Biochemist: The target is a bacterial STAS domain-containing protein, with this sequence: MKFEIDKQKDKTIFKLESKSLDHTIAADVKAELIFLQKEIDNQFIIDLKDVTKCDSSGLSVLLLSERMEREKNRKLILQNVNPNVMDLMKIARLDRVFNLK

The starting binder is a nanobody, numbered sequentially along its chain: EVQLLESGGGEVQPGGSLRLSCAASGFTFRRYNMSWYRQAPGKQREWVSTIYVSGNTYYAESVKGRFTISRDNAKNTLYLQMSSLRAEDTAVYYCAAKPYIVSPSDSKTYWGQGTLVTVKP

The predicted pose of the binder on its target:
């Protein structure tokens, strides 16, 4: 699993460099997001450009990330969500939970 | 000035073990993700393993279970413990350092000069 974190003046972007966000990497992604989100002081964005497949474990990680930002009165943004992942979110009725760009 | 100096390369028989080291200076080591890459003759450089600032480690599928990346922040040193070595592991191994958080003022990846690992056929 690989990722990159890019911090700008008004936002921090976590880019997941994986084709699949599934149960085999979900725990690793969760651990990295918990570590990062404790230190963030600006708008948090998860970039899913490379992610073409997702499962329920992956959605659970994204929900935890959203909850962590909401508890700090911030809005998590998901960016570059591919159609397959978007379809999964709609089936799970989570497309209105996330701020999608 | 940033410096990354690899050592510990050499010749080994198939199934053998080696430990590579990378001594780092010129930057705040604990704030950098550290990686190993390798380049076999006539091939493109490929990623081997990364240890993140979080302490979490990740491996290319071809080395998972055989290689262990670690770091010592007090000594500014990155390690790669290689075991069950195979002929296809023959390559020049490079140390790389990249900021945990990339920003306009701190975005460069730094590279070492490499250390040669040869696994005899």

Structural biologist: Every structure and outcome here comes from a prediction model, with nothing measured in a lab.

Biochemist: What does Y52R+K98F+I101V+V102L do to the nanobody?

Structural biologist: In the starting design, our template, Y52 hydrogen-bonds to the target's F3 backbone and K98 forms a salt bridge with its E4. I101 touches target I5 and K7, while V102 pairs with their backbone and rests against E4. The mutant ranks far lower, and the model cannot place it reliably. Losing the salt bridge may contribute, but the four edits can't be separated.

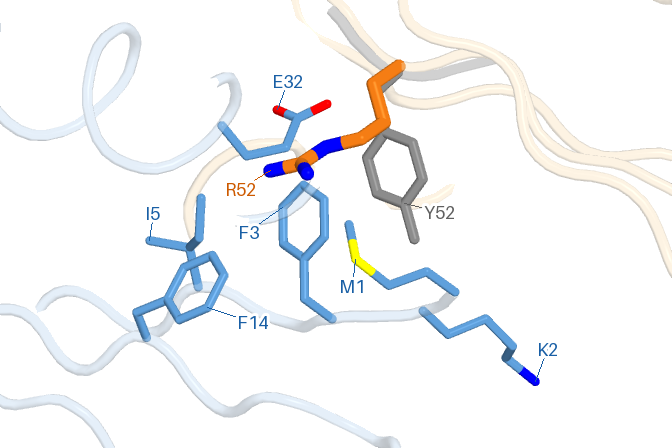
Y52R is overlaid on the template's pose near target M1, K2, F3 and E32, with the old side chain gray, the new one orange and target residues blue. Throughout, dashed lines are the polar contacts of just the one model drawn; the text counts only contacts that most of the models share.

Biochemist: What about N56Y on its own?

Structural biologist: N56, in CDR2, hydrogen-bonds to E32 on a target helix. The edit is predicted to impair binding severely, leaving no dependable pose. Perhaps the ring gives up that bond and finds no room among its present neighbours.

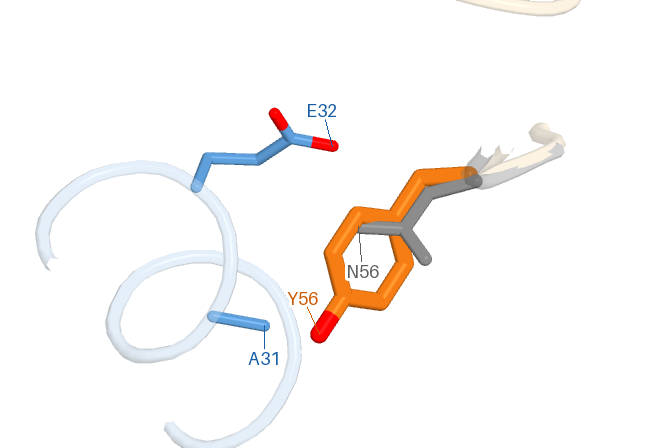
N56Y is overlaid on the template's pose beside target A31 and E32.

Biochemist: How does Y52N+S54N+K98R+I101L fare?

Structural biologist: S54 hydrogen-bonds to target E32 and touches F35, while the other three meet the target's strand at F3, E4, I5 and K7. By the model, this mutant is much less likely to bind, and no clear complex emerges. K98R keeps the charge and I101L the hydrophobicity, but any of the four could spoil the fit.

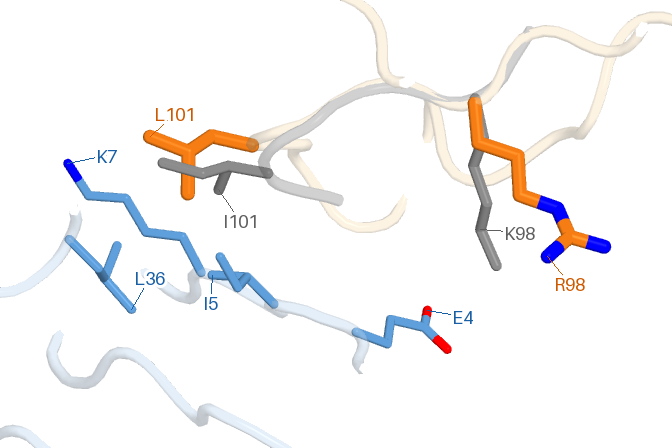
K98R and I101L are overlaid on the template's pose near target E4, I5, K7 and L36.

Biochemist: And V53W?

Structural biologist: V53, in CDR2, lies against the target's helical F35. Tryptophan ranks far lower, with no trustworthy placement. Aromatic rings can stack, but this spot probably lacks space for one so large.

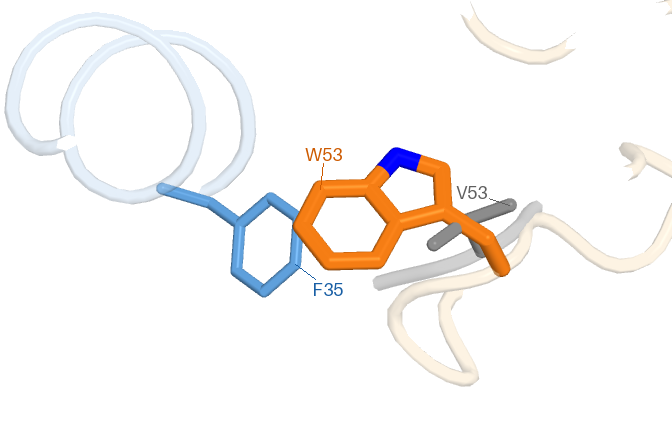
V53W is overlaid on the template's pose next to target F35.

Biochemist: What happens with V102T?

Structural biologist: V102, in CDR3, touches target E4 and makes backbone hydrogen bonds with I5 and K7. The mutant is predicted to bind much worse, and its position is uncertain. Threonine has nearly valine's shape and could make the same backbone bonds, so the contacts don't explain the drop.

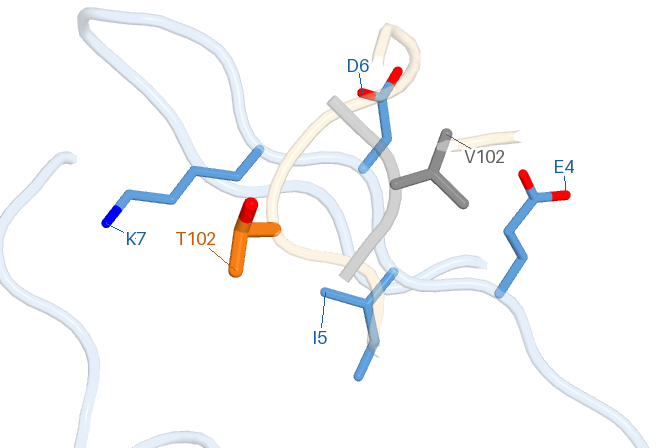
V102T is overlaid on the template's pose along target E4, I5, D6 and K7.

Biochemist: And V102R, at the same position?

Structural biologist: This again replaces the valine beside target E4. It is predicted to improve binding and becomes the template. R102 keeps the backbone bonds and forms salt bridges with target E4 and D6, while binder Y100 and I101 gain contact with target L36. Alternate residues on a strand face the same way, so one long, positive side chain can reach both acids, which likely explains the gain.

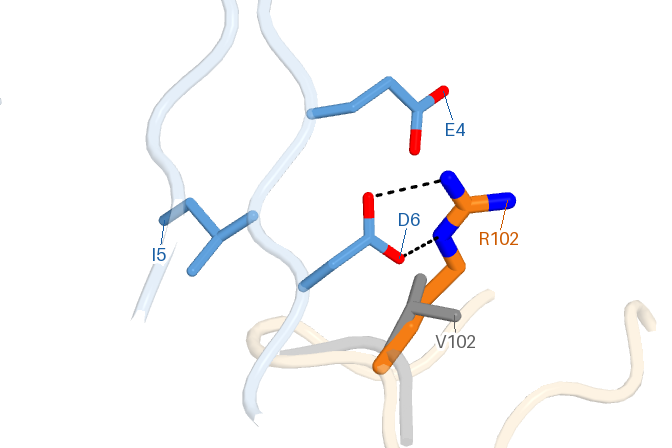
V102R is shown with target E4, I5 and D6.

Biochemist: With that arginine in place, what does N56V do?

Structural biologist: It removes the amide that hydrogen-bonds to target E32. The mutant ranks far below the template and has no convincing pose. Valine's side chain cannot make that bond, which may leave the acid short of a partner.

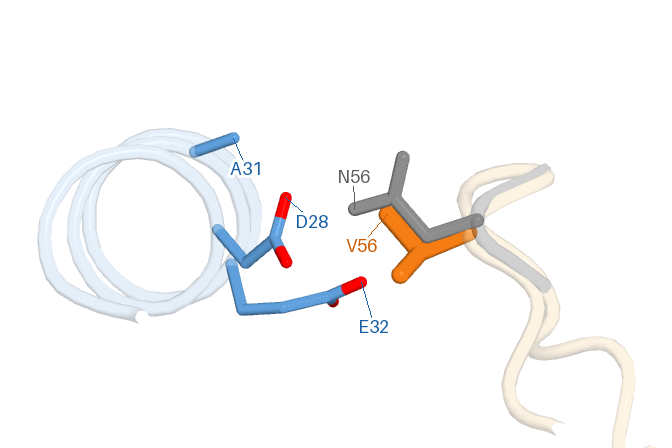
N56V is overlaid on the template's pose near target D28, A31 and E32.

Biochemist: How about Y52L?

Structural biologist: Y52 sits against target F3 and hydrogen-bonds to its backbone. The ranking is essentially unchanged, so the template keeps tyrosine. L52 still touches F3 but lacks the bond. Binder Y100 gains a hydrogen bond to target E32, while some packing disappears, including framework W47 against target K2. Hydrophobic contact with F3 may be enough here, or the gains and losses may cancel.

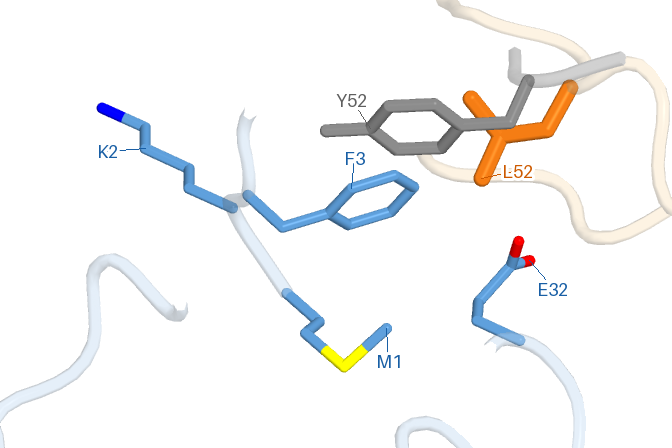
Y52L is shown with target M1, K2, F3 and E32.

Biochemist: What comes of Y100V?

Structural biologist: Y100, in CDR3, spans the target's strand residues F3 and I5 and its helix residues F35 and L36. With valine, the model finds binding much less likely and settles on no arrangement. A short side chain presumably cannot bridge that hydrophobic surface.

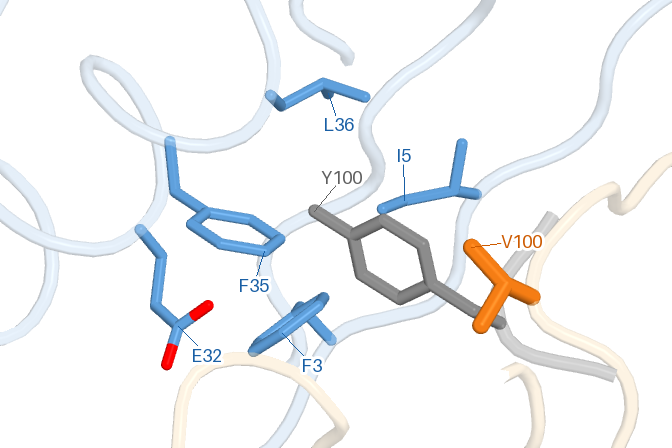
Y100V is overlaid on the template's pose among target F3, I5, E32, F35 and L36.

Biochemist: What about Y52F+N56Y+Y58H+I101F?

Structural biologist: On the target, Y52 contacts F3, N56 bonds to E32, Y58 touches M1 and D28, and I101 meets I5, K7 and L36. This mutant ranks higher, and all four edits enter the template. F52 stays against F3. Y56 and H58 both touch target M1 and hydrogen-bond to its backbone, with Y56 also reaching D28. F101 keeps isoleucine's contacts and adds target E39 and I40. Binder Y100 now bonds to target E32, though it loses L36.

N56Y was strongly disfavored alone, so its surroundings seem to matter. Perhaps the smaller H58 makes room for it while Y100 takes over at E32. The wider reach of F101 may help too, but no single edit can take the credit.

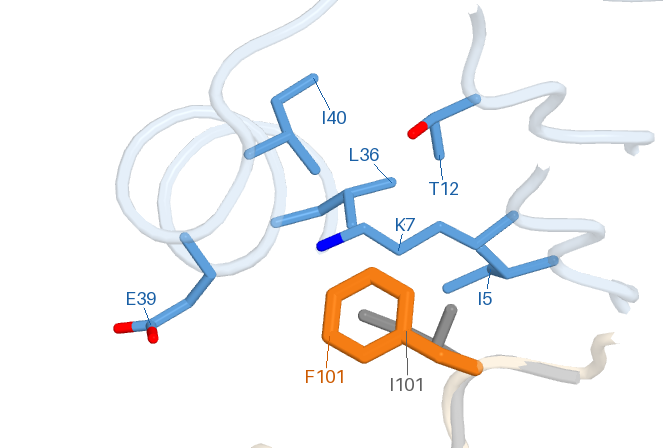
I101F is shown with target I5, K7, L36, E39 and I40.

Biochemist: How does Y100F compare with that template?

Structural biologist: Y100 now lies against target F3, I5 and F35 and hydrogen-bonds to E32. Phenylalanine is predicted to bind far worse, with no reliable pose. Only the hydroxyl is removed, which suggests that its bond to E32 matters greatly in this template.

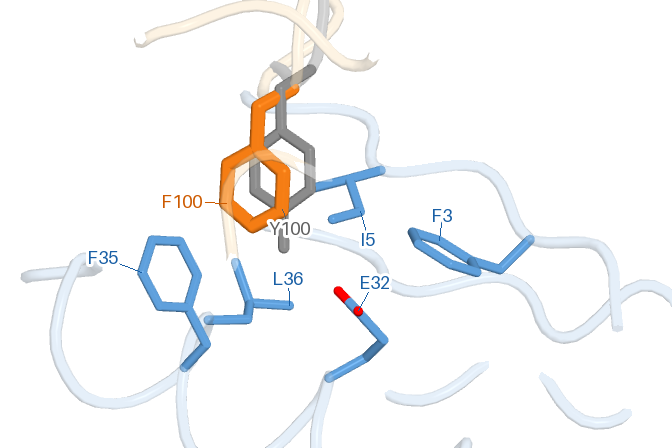
Y100F is shown with target F3, I5, E32, F35 and L36.

Biochemist: And F52Y?

Structural biologist: F52 rests on target F3. Restoring tyrosine makes binding more likely, by the model, and the edit is carried forward. Y52 touches the same residue without regaining its earlier backbone hydrogen bond, so the contacts leave the improvement unexplained. A group of edits can evidently rank higher without each being the best choice.

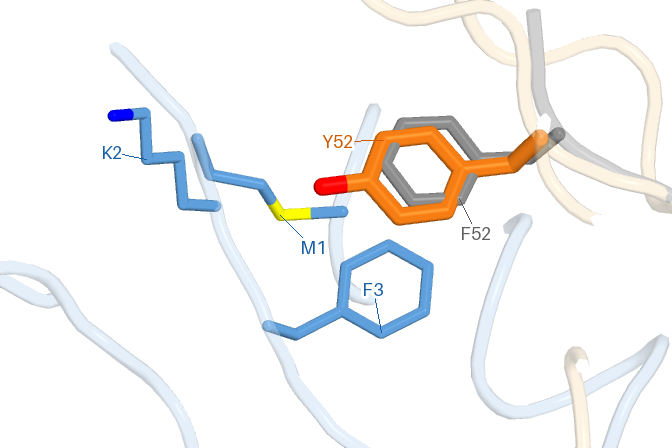
F52Y is shown with target M1, K2 and F3.

Biochemist: What does Y56R+H58W+Y100M+S103Y do?

Structural biologist: Y56 and H58 bond to the target's M1 backbone, Y100 joins its strand and helix, and S103 only grazes its K7. The mutant ranks far lower and cannot be placed with any certainty. Given the other edits at position 100, losing that tyrosine could be enough, though the remaining three may contribute.

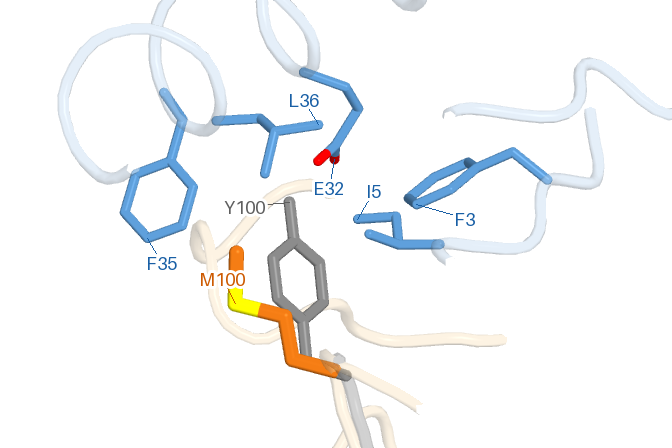
Y100M is shown with target F3, I5, E32, F35 and L36.

Biochemist: How about Y56F?

Structural biologist: In this template, Y56 touches target M1, F3 and D28 and hydrogen-bonds to the M1 backbone. The edit is predicted to impair binding. F56 still meets M1 and D28 but loses the bond and the F3 contact, so the hydroxyl probably helps anchor the ring.

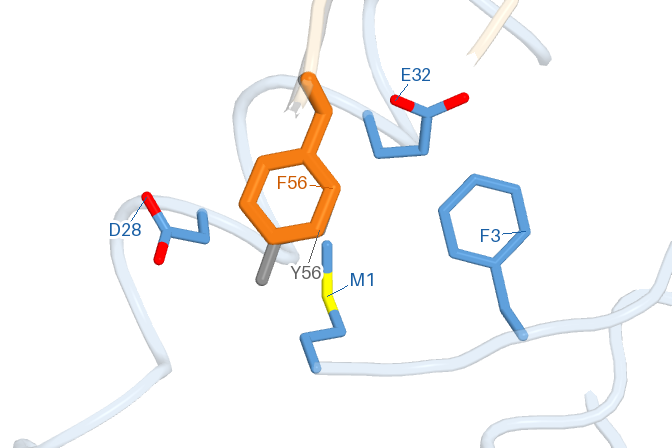
Y56F is shown with target M1, F3, D28 and E32.

Biochemist: And Y56V?

Structural biologist: That replaces the whole ring lying against target M1, F3 and D28. It ranks far below the template. V56 reaches only D28, and extra packing by binder Y100 on target E32 and L36 doesn't compensate. Set beside Y56F, this suggests that both ring and hydroxyl contribute.

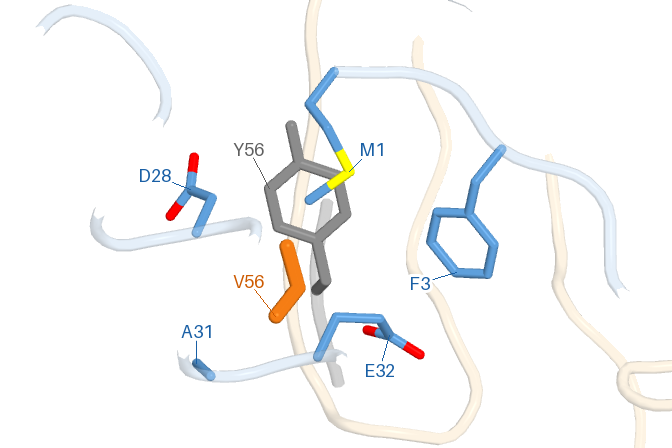
Y56V is shown with target M1, F3, D28, A31 and E32.

Biochemist: What is the effect of S54H?

Structural biologist: S54 hydrogen-bonds to target E32 and touches F35. With histidine, the mutant is predicted to bind much worse. H54 keeps both interactions and, like binder Y100, now presses against E32, while binder W47 loses target K2. The bulkier residue may shift the nanobody, but the contacts hardly account for so large a drop.

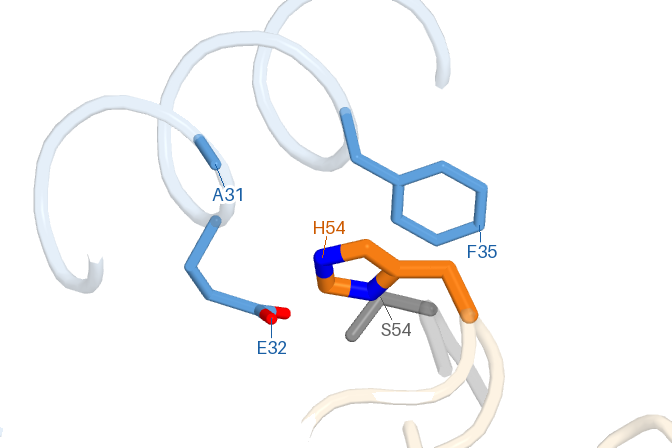
S54H is shown with target A31, E32 and F35.

Biochemist: What about Y52R+Y56N+F101Y+R102V?

Structural biologist: On the target, Y52 touches F3, Y56 bonds to M1, F101 covers I5, K7, L36 and I40, and R102 pairs with E4 and D6. The model rates binding far less likely and offers no credible pose. Valine cannot form the salt bridges and asparagine lacks the ring, both plausible costs, but the individual effects are unresolved.

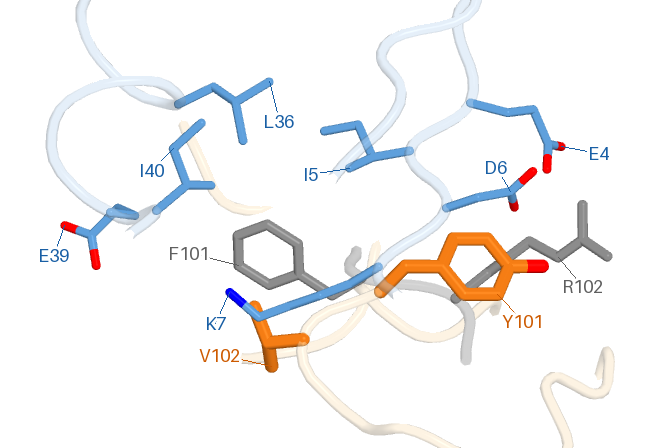
F101Y and R102V are overlaid on the template's pose near target E4, I5, D6, K7, L36 and I40.

Biochemist: Which design ranks highest overall?

Structural biologist: The template carrying N56Y+Y58H+I101F+V102R, with tyrosine back at 52, is predicted to bind far better than the start and has a confidently modelled interface. Its sequence is: EVQLLESGGGEVQPGGSLRLSCAASGFTFRRYNMSWYRQAPGKQREWVSTIYVSGYTHYAESVKGRFTISRDNAKNTLYLQMSSLRAEDTAVYYCAAKPYFRSPSDSKTYWGQGTLVTVKP

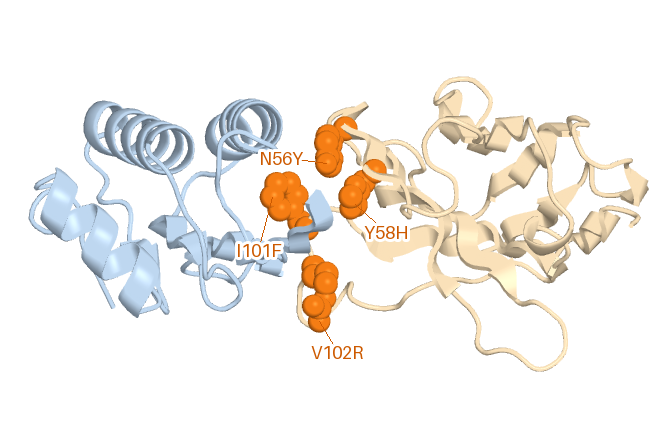
The whole final complex shows the target in pale blue and the binder in pale orange, with side chains that differ from the start as orange spheres.

Biochemist: So what does this target want from a binder?

Structural biologist: The predictions favor a CDR3 that pairs with the target's strand backbone at I5 and K7, with K98 and R102 supplying positive charge for the acidic E4 and D6 patch. They favor tyrosine at 100, its ring on target F3, I5 and F35 and its hydroxyl on E32. Phenylalanine at 101 extends the hydrophobic cover to target I40, though its support comes only from a combined mutant.

In CDR2, they favor tyrosine at 52 against target F3, and the small V53 and S54 against F35, with the serine bonding to E32. Tyrosine at 56 is preferred for holding target M1, but only alongside the accompanying edits, which include H58. They argue against bulk at 53 or 54, valine at 56, threonine at 102, and removing the ring or hydroxyl from Y56 or Y100.